Scientist: The starting design is an antibody Fv against a LuxR C-terminal-related transcriptional regulator from Cohnella ginsengisoli.

Target: MPSEPLTPREREVARRLVMGETNAQIGASLYMSEAAVKKHVNAMLSKYGLRNRTQLAARLLEKGAERLGH

Starting design: VH: QVQLQQPGAELVKPGASVRLSCKASGYTFSYYIVYWVRQRPGQGLQSIGGILALFDVTNFNERFKTKATLTVDKSSSIAYLQLNSLTSEDSAVYYCTRTYAPAVGKYSDYWGQGTLVTVSA VL: DIQMTQTTSSLSASLGDRVTISCRASQDVYGQLNWYQQKPDGTVKLLIYYASNLYSGVSSRFSGSGSGTDYSLTIKNLEQEDIATYFCQQFHIPPGTFGGGTKLEIK

In silico complex, binder last:
Amino acid sequence: MPSEPLTPREREVARRLVMGETNAQIGASLYMSEAAVKKHVNAMLSKYGLRNRTQLAARLLEKGAERLGH
Amino acid sequence: QVQLQQPGAELVKPGASVRLSCKASGYTFSYYIVYWVRQRPGQGLQSIGGILALFDVTNFNERFKTKATLTVDKSSSIAYLQLNSLTSEDSAVYYCTRTYAPAVGKYSDYWGQGTLVTVSA
Amino acid sequence: DIQMTQTTSSLSASLGDRVTISCRASQDVYGQLNWYQQKPDGTVKLLIYYASNLYSGVSSRFSGSGSGTDYSLTIKNLEQEDIATYFCQQFHIPPGTFGGGTKLEIK
């Protein structure tokens, strides 16, 4: 469980991250700098207590199935 | 058992549109990305793009962004590829594939048999 | 775009041989490199994912190796059923890019 809910911007980044998009691709898609994308990814890692992007992608897919499958 | 079912062939006229179907079974459709891959006669495989039904999110090969539209029908577990403004250069076999999104690399572990699209006057 | 090059477009070998098929990426793909087999009837199957992981149910005669920009697929003890075209695919940048393929024939 994350330590706090994802922000709307973090959820937008999460949708792209699970597709495997790079920070540059996510930035182009969401009109954000690559640095801003990285900041959101790091915030999500911190909220989930995870160490890397791979762990984050797996956790987001699992949680998405529980929360967004309605 | 995992299956991706595609119709065998489509014959279409230049300038028309076509919508190709990919019926998934044997797994939880929403957890996997459906990627579409084109193979023109005598040539290699070319990625078109993918759609993840759970989030209804797409990613495209830039070259296909205006040519192709990806959708899903979650309740029927069907993915669709629509191709617009067809020309003879769009004549190819179109495969749908299943891609597990998490963690250790992305890969297409199951493939449909492909739909042969023939664009001819 | 990341370009994937398989410089050998066709390869002829004998039953029981060991062959190696090469794949080069135009930039680092960080091990996100897959190998697929396409049979003459068009059927496509995954063999190797993430450079070196053998997919479930695939013969241990197949193996993958490499890193950075250079990758290879090795097939040992060639069998008749190995007649196919072999494609590499990078997936570091989705939706991924395929090599041009290497057609394997058994003489």
């Amino acid at each position: 469980m994350p330590s706090e809910p994802l922000t709307p911007r973090e959820r937008e980044v999460a949708r792209r991250l699970v597709m495997g998009e790079t920070n540059a691709q996510i930035g182009a898609s969401l009109y954000m700098s690559e640095a801003a994308v990285k900041k959101h990814v790091n915030a999500m890692l911190s909220k989930y207590g995870l160490r890397n992007r791979t762990q984050l992608a797996a956790r987001l897919l699992e949680k998405g199935a529980e929360r967004l499958g309605h | 058992q995992v299956q991706l079912q595609q119709p065998g062939a489509e014959l279409v006229k230049p300038g028309a549109s076509v919508r190709l179907s990919c019926k998934a079974s044997g797994y939880t459709f929403s957890y996997y990305i459906v990627y579409w891959v084109r193979q023109r006669p005598g040539q290699g495989l070319q990625s078109i793009g993918g759609i993840l039904a759970l989030f209804d999110v797409t990613n495209f090969n830039e070259r296909f962004k205006t040519k192709a539209t990806l959708t899903v029908d979650k309740s029927s577990s069907i993915a669709y590829l629509q191709l617009n403004s067809l020309t003879s250069e769009d004549s190819a076999v179109y495969y749908c594939t299943r891609t597990y999104a998490p963690a250790v690399g992305k890969y297409s572990d199951y493939w449909g048999q492909g739909t042969l699209v023939t664009v001819s006057a | 775009d990341i370009q994937m090059t398989q410089t050998t477009s066709s390869l002829s070998a004998s039953l029981g041989d060991r062959v190696t098929i090469s794949c080069r990426a135009s930039q680092d793909v960080y091990g996100q490199l897959n190998w697929y087999q396409q049979k003459p009837d068009g059927t496509v199957k995954l063999l190797i994912y993430y450079a070196s992981n053998l997919y479930s149910g695939v013969s241990s005669r197949f193996s993958g190796s490499g890193s950075g920009t250079d990758y290879s697929l090795t097939i040992k003890n060639l069998e008749q059923e190995d007649i196919a075209t072999y494609f590499c695919q990078q997936f570091h940048i989705p939706p991924g890019t395929f090599g041009g393929g290497t057609k394997l024939e058994i003489k």

How does it sit?

Colleague: Every structure and effect described here is computed rather than measured. Numbering is sequential along each chain; H: and L: mark heavy and light residues, and target residues have no prefix.

CDR-H2 makes much of the contact. H:F55 lies against R15, V18, G64 and L68, with a backbone hydrogen bond to R15, while H:T58 bonds to R16 and H:N59 to E21. H:I33, H:L52 and H:V57 surround the helical M19. Further along the target, H:Y31 and H:L54 meet A65, and H:P102 meets A58 and L61. L:P94 covers the G20–E21 loop and bonds to Q25.

Scientist: The first round changes I to V at position H:51, F to W at H:55 and V to D at H:57. H:I51 grazes M19, H:V57 rests on it, and H:F55 sits by R15 and V18. Is affinity left intact?

Colleague: No, predicted affinity drops sharply against the reference, our best design so far, and no reliable pose emerges. A larger ring may crowd the site, or aspartate may suit the greasy M19 poorly, but the mutations cannot be separated here.

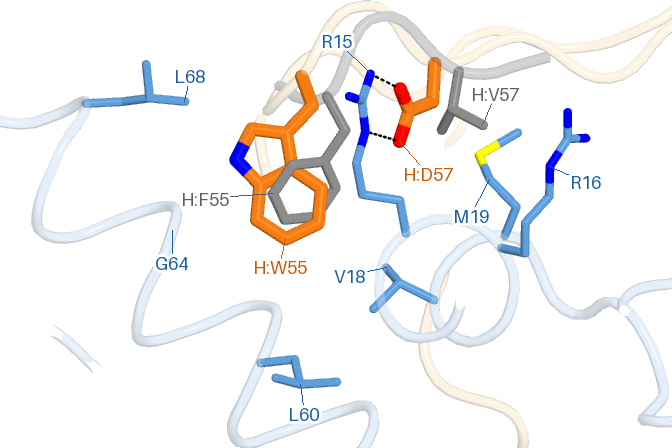
F to W at H:55 and V to D at H:57 near R15, V18 and M19, with old side chains gray, new ones orange and target residues blue. Dashes in these pictures mark polar contacts in a single prediction; a bond that most other predictions lack is treated as absent in the text.

Scientist: H:I33 in CDR-H1 leans on M19. If I to W at position H:33 were the only difference, would binding stay the same?

Colleague: No, it is predicted to decrease greatly, and the model cannot place the binder with confidence. Tryptophan is probably too bulky for the space beside M19.

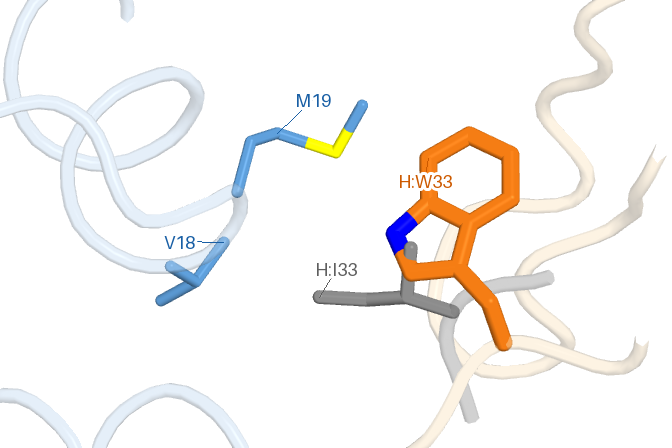
I to W at H:33, with V18 and M19.

Scientist: True or false: I to E at position H:51, which only brushes M19, favors binding.

Colleague: False; predicted binding is essentially unaffected, so the reference stands. Glutamate also just brushes M19, and H:K106 gains a hydrogen bond to the V18 backbone. The position seems peripheral enough to tolerate a charge.

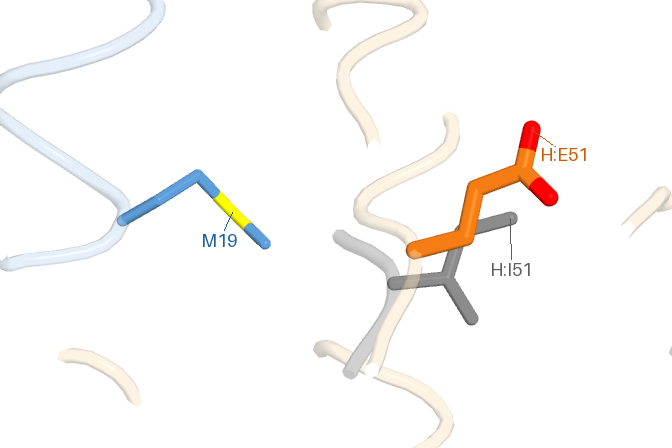
I to E at H:51, with M19.

Scientist: H:K106 in CDR-H3 lightly touches V18, M19 and G20. After K to R at position H:106, does the binder attach better?

Colleague: No, about as before in the prediction. Arginine adds a faint contact with L17, while H:Y31 loses A65 and H:L54 loses G64. One long, positive side chain apparently serves as well as the other.

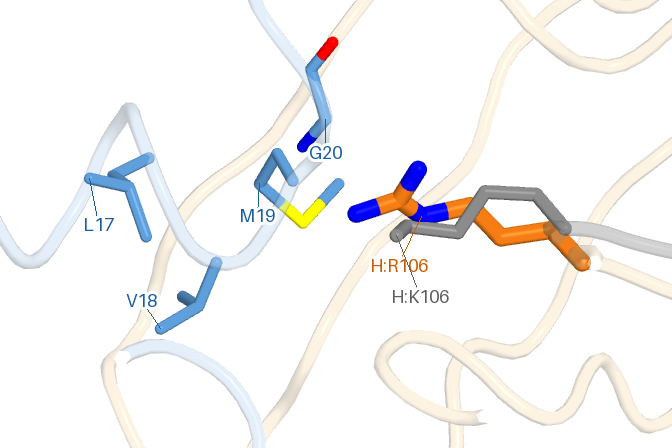
K to R at H:106, with L17, V18, M19 and G20.

Scientist: Back to H:I33 and its contact with M19. Would I to Q at position H:33 be worth keeping?

Colleague: No, predicted binding declines, and the pose becomes uncertain. Glutamine is polar where tryptophan is oversized, so together they suggest that M19 prefers a modest hydrophobic neighbor.

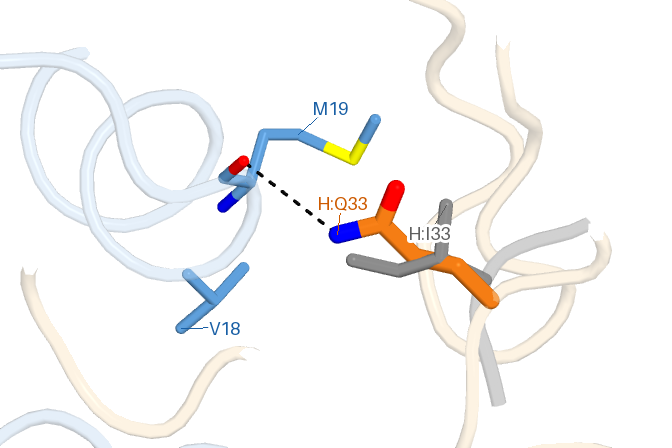
I to Q at H:33, with V18 and M19.

Scientist: Next come V to R at position H:57, P to S at H:102 and A to N at H:103. The old residues respectively contact M19, lie against A58 and L61, and skim T54. Do we lose affinity?

Colleague: Yes, computed affinity falls steeply, with no dependable pose. All three replacements are more polar, which plausibly spoils hydrophobic packing, though none can be singled out.

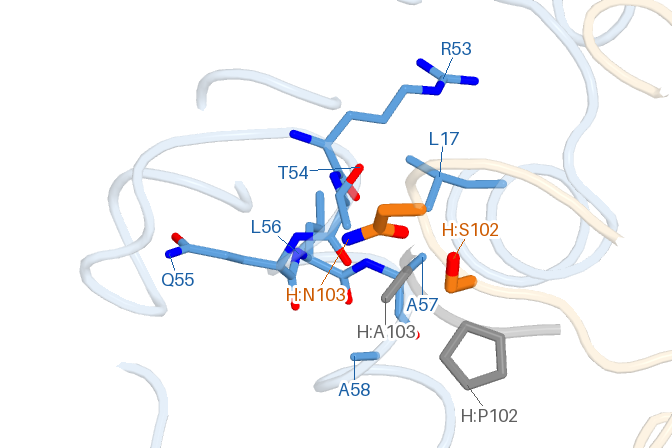
A to N at H:103 and P to S at H:102, overlaid on the earlier design's pose near T54, A57 and A58.

Scientist: Take Y to P at position H:35, F to Y at H:55 and I to Q at L:93. H:Y35 grazes M19, H:F55 lies among R15, V18, G64 and L68, and L:I93 grazes T22 and Q25. Does affinity hold up?

Colleague: No, predicted affinity drops. H:Y55 keeps the R15 bond and adds bonds to the L60 and A65 backbones, L:Q93 remains marginal, and H:P35 has no steady contact. The H:Y31 contact with A65 and the H:N59 bond to E21 disappear. Proline may distort the strand supporting CDR-H1, but the cause is unresolved. Extra hydrogen bonds do not guarantee a gain.

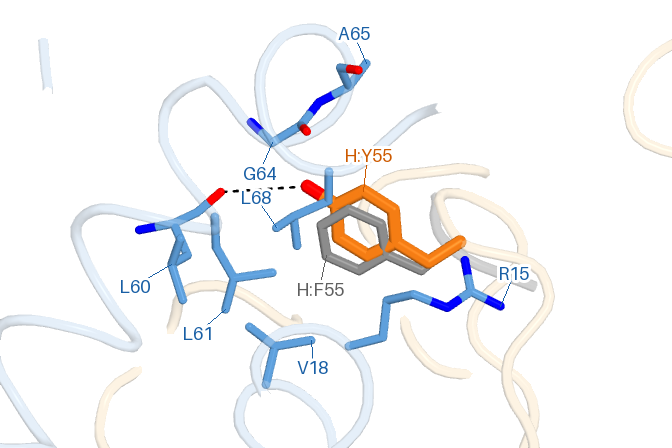
F to Y at H:55, with R15, V18, L60, A65 and L68.

Scientist: With I to V at position H:51, on the fringe of M19, as the sole difference, would binding remain the same?

Colleague: Yes, it is predicted to stay about level, and valine touches M19 just as lightly. That points to H:55, H:57 or the combination as the source of the first round's loss.

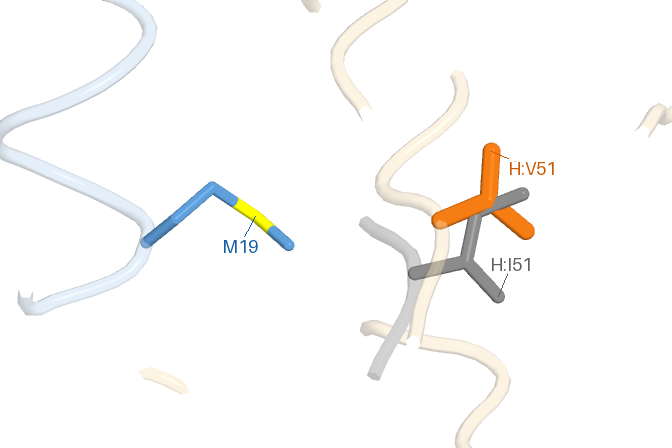
I to V at H:51, with M19.

Scientist: True or false: Y to M at position H:35, where tyrosine just reaches M19, favors binding.

Colleague: True, by the prediction, and this becomes the reference. Methionine has no steady target contact itself, but H:Y100 now packs against L61, H:A101 against M19 and H:P102 against A57. A slimmer, flexible side chain may give CDR-H3 room to settle.

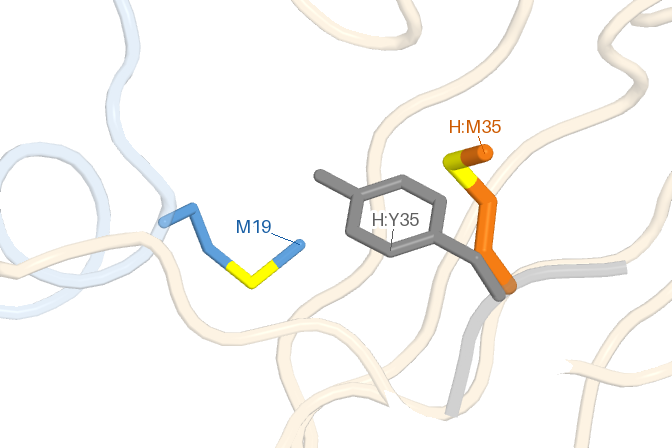
Y to M at H:35, with M19.

Scientist: H:P102 now rests on A57 and L61. Does the binder attach better after P to G at position H:102?

Colleague: No, it is predicted to attach far less well, without a trustworthy pose. Glycine removes both a nonpolar ring and a backbone restraint, and either could matter against this helix.

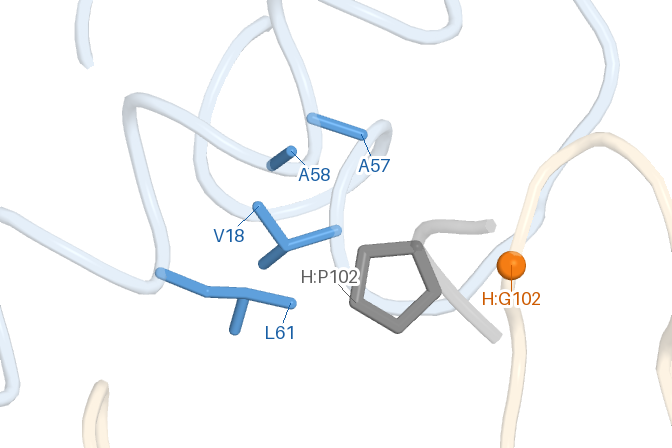
P to G at H:102, with V18, A57, A58 and L61.

Scientist: H:L54 in CDR-H2 contacts A65. Is L to A at position H:54 worth adopting?

Colleague: Not especially; predicted binding barely changes, so leucine stays. Alanine only skims L61, G64, A65 and L68, but H:L52 picks up L61, and H:F55 picks up L60 and L61. The neighbors appear to compensate.

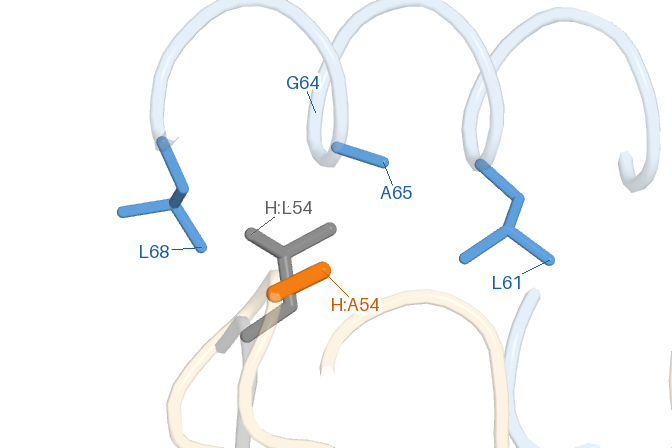
L to A at H:54, with L61, G64, A65 and L68.

Scientist: L:P94 in CDR-L3 covers G20 and E21, with a backbone bond to Q25. If we change P to V at position L:94, do we lose affinity?

Colleague: No, we gain predicted affinity, and valine joins the reference. It keeps G20 and the Q25 bond, though both it and H:N59 stop packing against E21. H:V57 gains R15, and H:K106 bonds to the G20 backbone. Releasing proline's constraint while staying small and nonpolar may ease the fit.

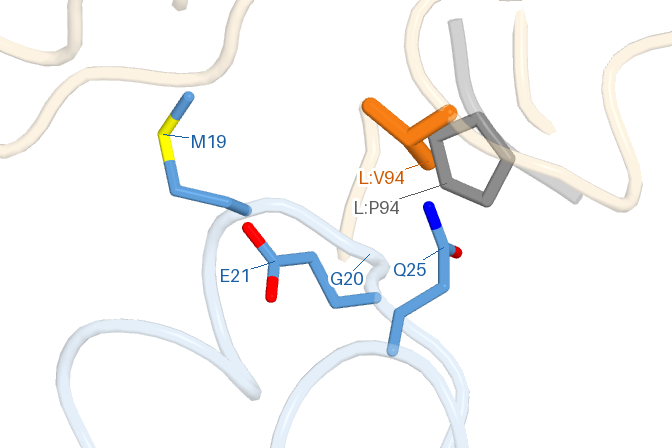
P to V at L:94, with M19, G20, E21 and Q25.

Scientist: Consider I to W at position H:51, L to S at H:54 and F to I at H:55. H:I51 brushes M19, H:L54 meets L61 and A65, and H:F55 meets R15, V18 and G64. Is affinity preserved?

Colleague: No, predicted affinity plunges, and no convincing pose remains. Losing the aromatic ring is a plausible cause, since the other positions tolerate some change, but neither tryptophan nor serine is tested there alone.

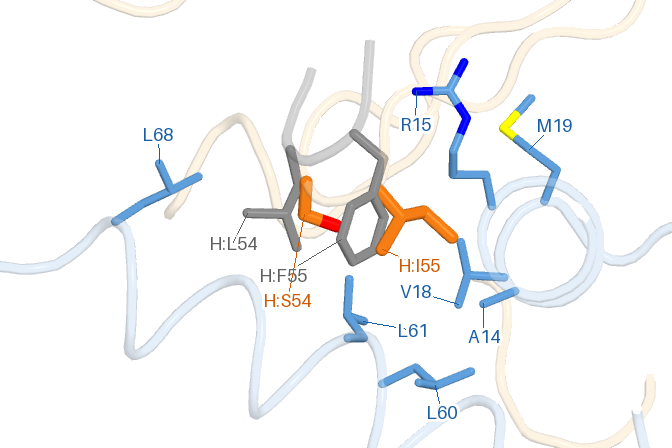
F to I at H:55 and L to S at H:54, overlaid on the earlier design's pose near R15, V18, L61 and L68.

Scientist: L:I93 now lies against Q25. If I to L at position L:93 were the only change, would binding be the same?

Colleague: Yes, about the same in the model, so isoleucine stays. Leucine makes the same contact, suggesting that the exact branching matters little.

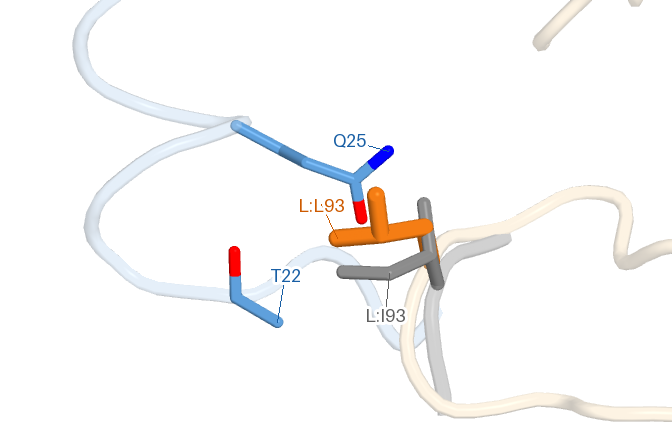
I to L at L:93, with T22 and Q25.

Scientist: H:Y31 grazes L61, H:V104 rests on T54, and L:H92 skims G20, T22 and Q25. True or false: Y to L at position H:31, V to P at H:104 and H to Y at L:92 together favor binding.

Colleague: True, as predicted, and all three enter the reference. H:L31 packs against A65 and L:Y92 against T22, while H:P104 only brushes T54. H:T28 reaches H70 and L:V94 reaches E21, although H:K106 loses its G20 bond. Closer packing at the edges or a stiffer CDR-H3 could explain the gain; the credit belongs to the set.

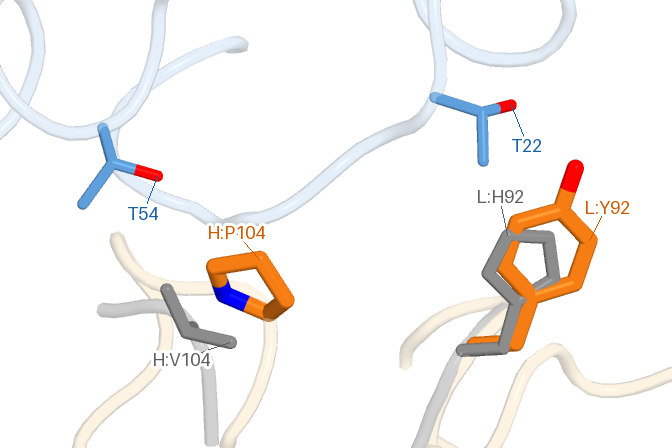
H to Y at L:92 and V to P at H:104, with T22 and T54.

Scientist: H:Y107 in CDR-H3 makes no lasting target contact. After Y to R at position H:107, does the binder attach better?

Colleague: No, it is expected to attach less well. Arginine also stays clear of the target; H:K106 regains its G20 bond and H:T28 loses H70. The contacts offer no clear explanation, though tyrosine may support the loop's shape.

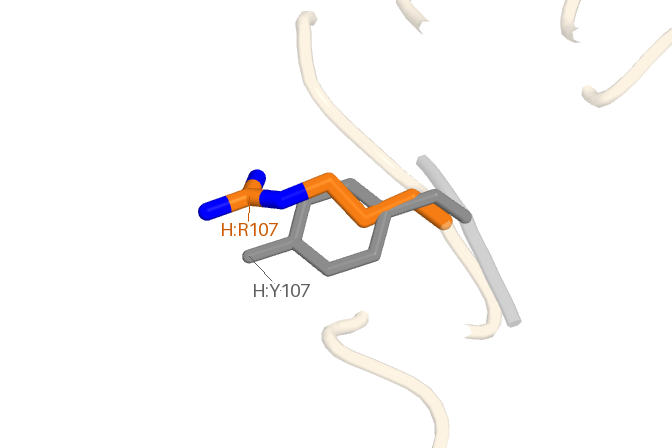
Y to R at H:107, with no target residue close enough to be drawn.

Scientist: Take P to G at position H:102, F to M at L:91 and I to L at L:93. H:P102 meets L61, L:F91 has no steady contact, and L:I93 meets Q25. Are these worth keeping?

Colleague: No, predicted binding declines. Glycine only skims T54, A58 and L61, L:M91 stays off the target, L:L93 retains Q25, and H:K106 bonds to G20. Given the earlier single mutations, glycine is the likeliest cause, though L:91 may contribute.

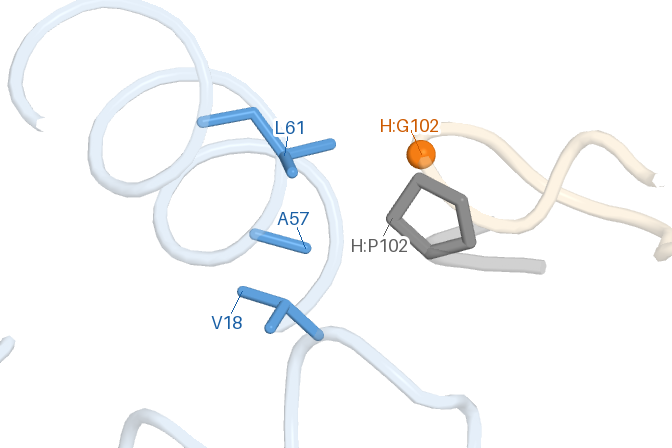
P to G at H:102, with V18, A57 and L61.

Scientist: Which design comes out best overall?

Colleague: The one carrying H:L31, H:M35, H:P104, L:Y92 and L:V94. It is predicted to bind far better than the start, with a confidently modelled interface.

Final design: VH: QVQLQQPGAELVKPGASVRLSCKASGYTFSLYIVMWVRQRPGQGLQSIGGILALFDVTNFNERFKTKATLTVDKSSSIAYLQLNSLTSEDSAVYYCTRTYAPAPGKYSDYWGQGTLVTVSA VL: DIQMTQTTSSLSASLGDRVTISCRASQDVYGQLNWYQQKPDGTVKLLIYYASNLYSGVSSRFSGSGSGTDYSLTIKNLEQEDIATYFCQQFYIVPGTFGGGTKLEIK

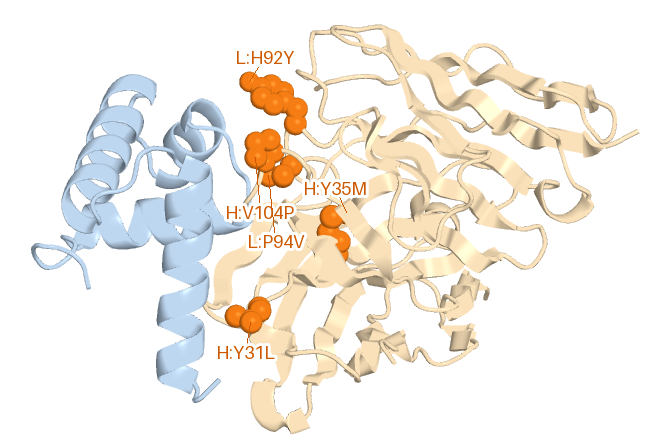
The whole final complex, with the target pale blue, the binder pale orange and side chains that differ from the start as orange spheres.

Scientist: What does this target want from a binder?

Colleague: The predictions favor compact hydrophobic side chains around M19, as at H:33 and probably H:57, and proline at H:102 against L61. Phenylalanine at H:55 covers R15 and V18, and every design replacing it does worse, although always alongside other mutations. Hydrogen bonds from H:F55, H:T58, H:N59 and L:V94 to R15, R16, E21 and Q25 frame this packing.

They also favor methionine at H:35, valine at L:94, tyrosine at H:107 and, as a set, H:L31, H:P104 and L:Y92. Positions H:51, H:54, H:106 and L:93 tolerate the single mutations tried. The predictions argue against bulk or polarity at H:33, glycine at H:102, arginine at H:107 and, less certainly, charge at H:57.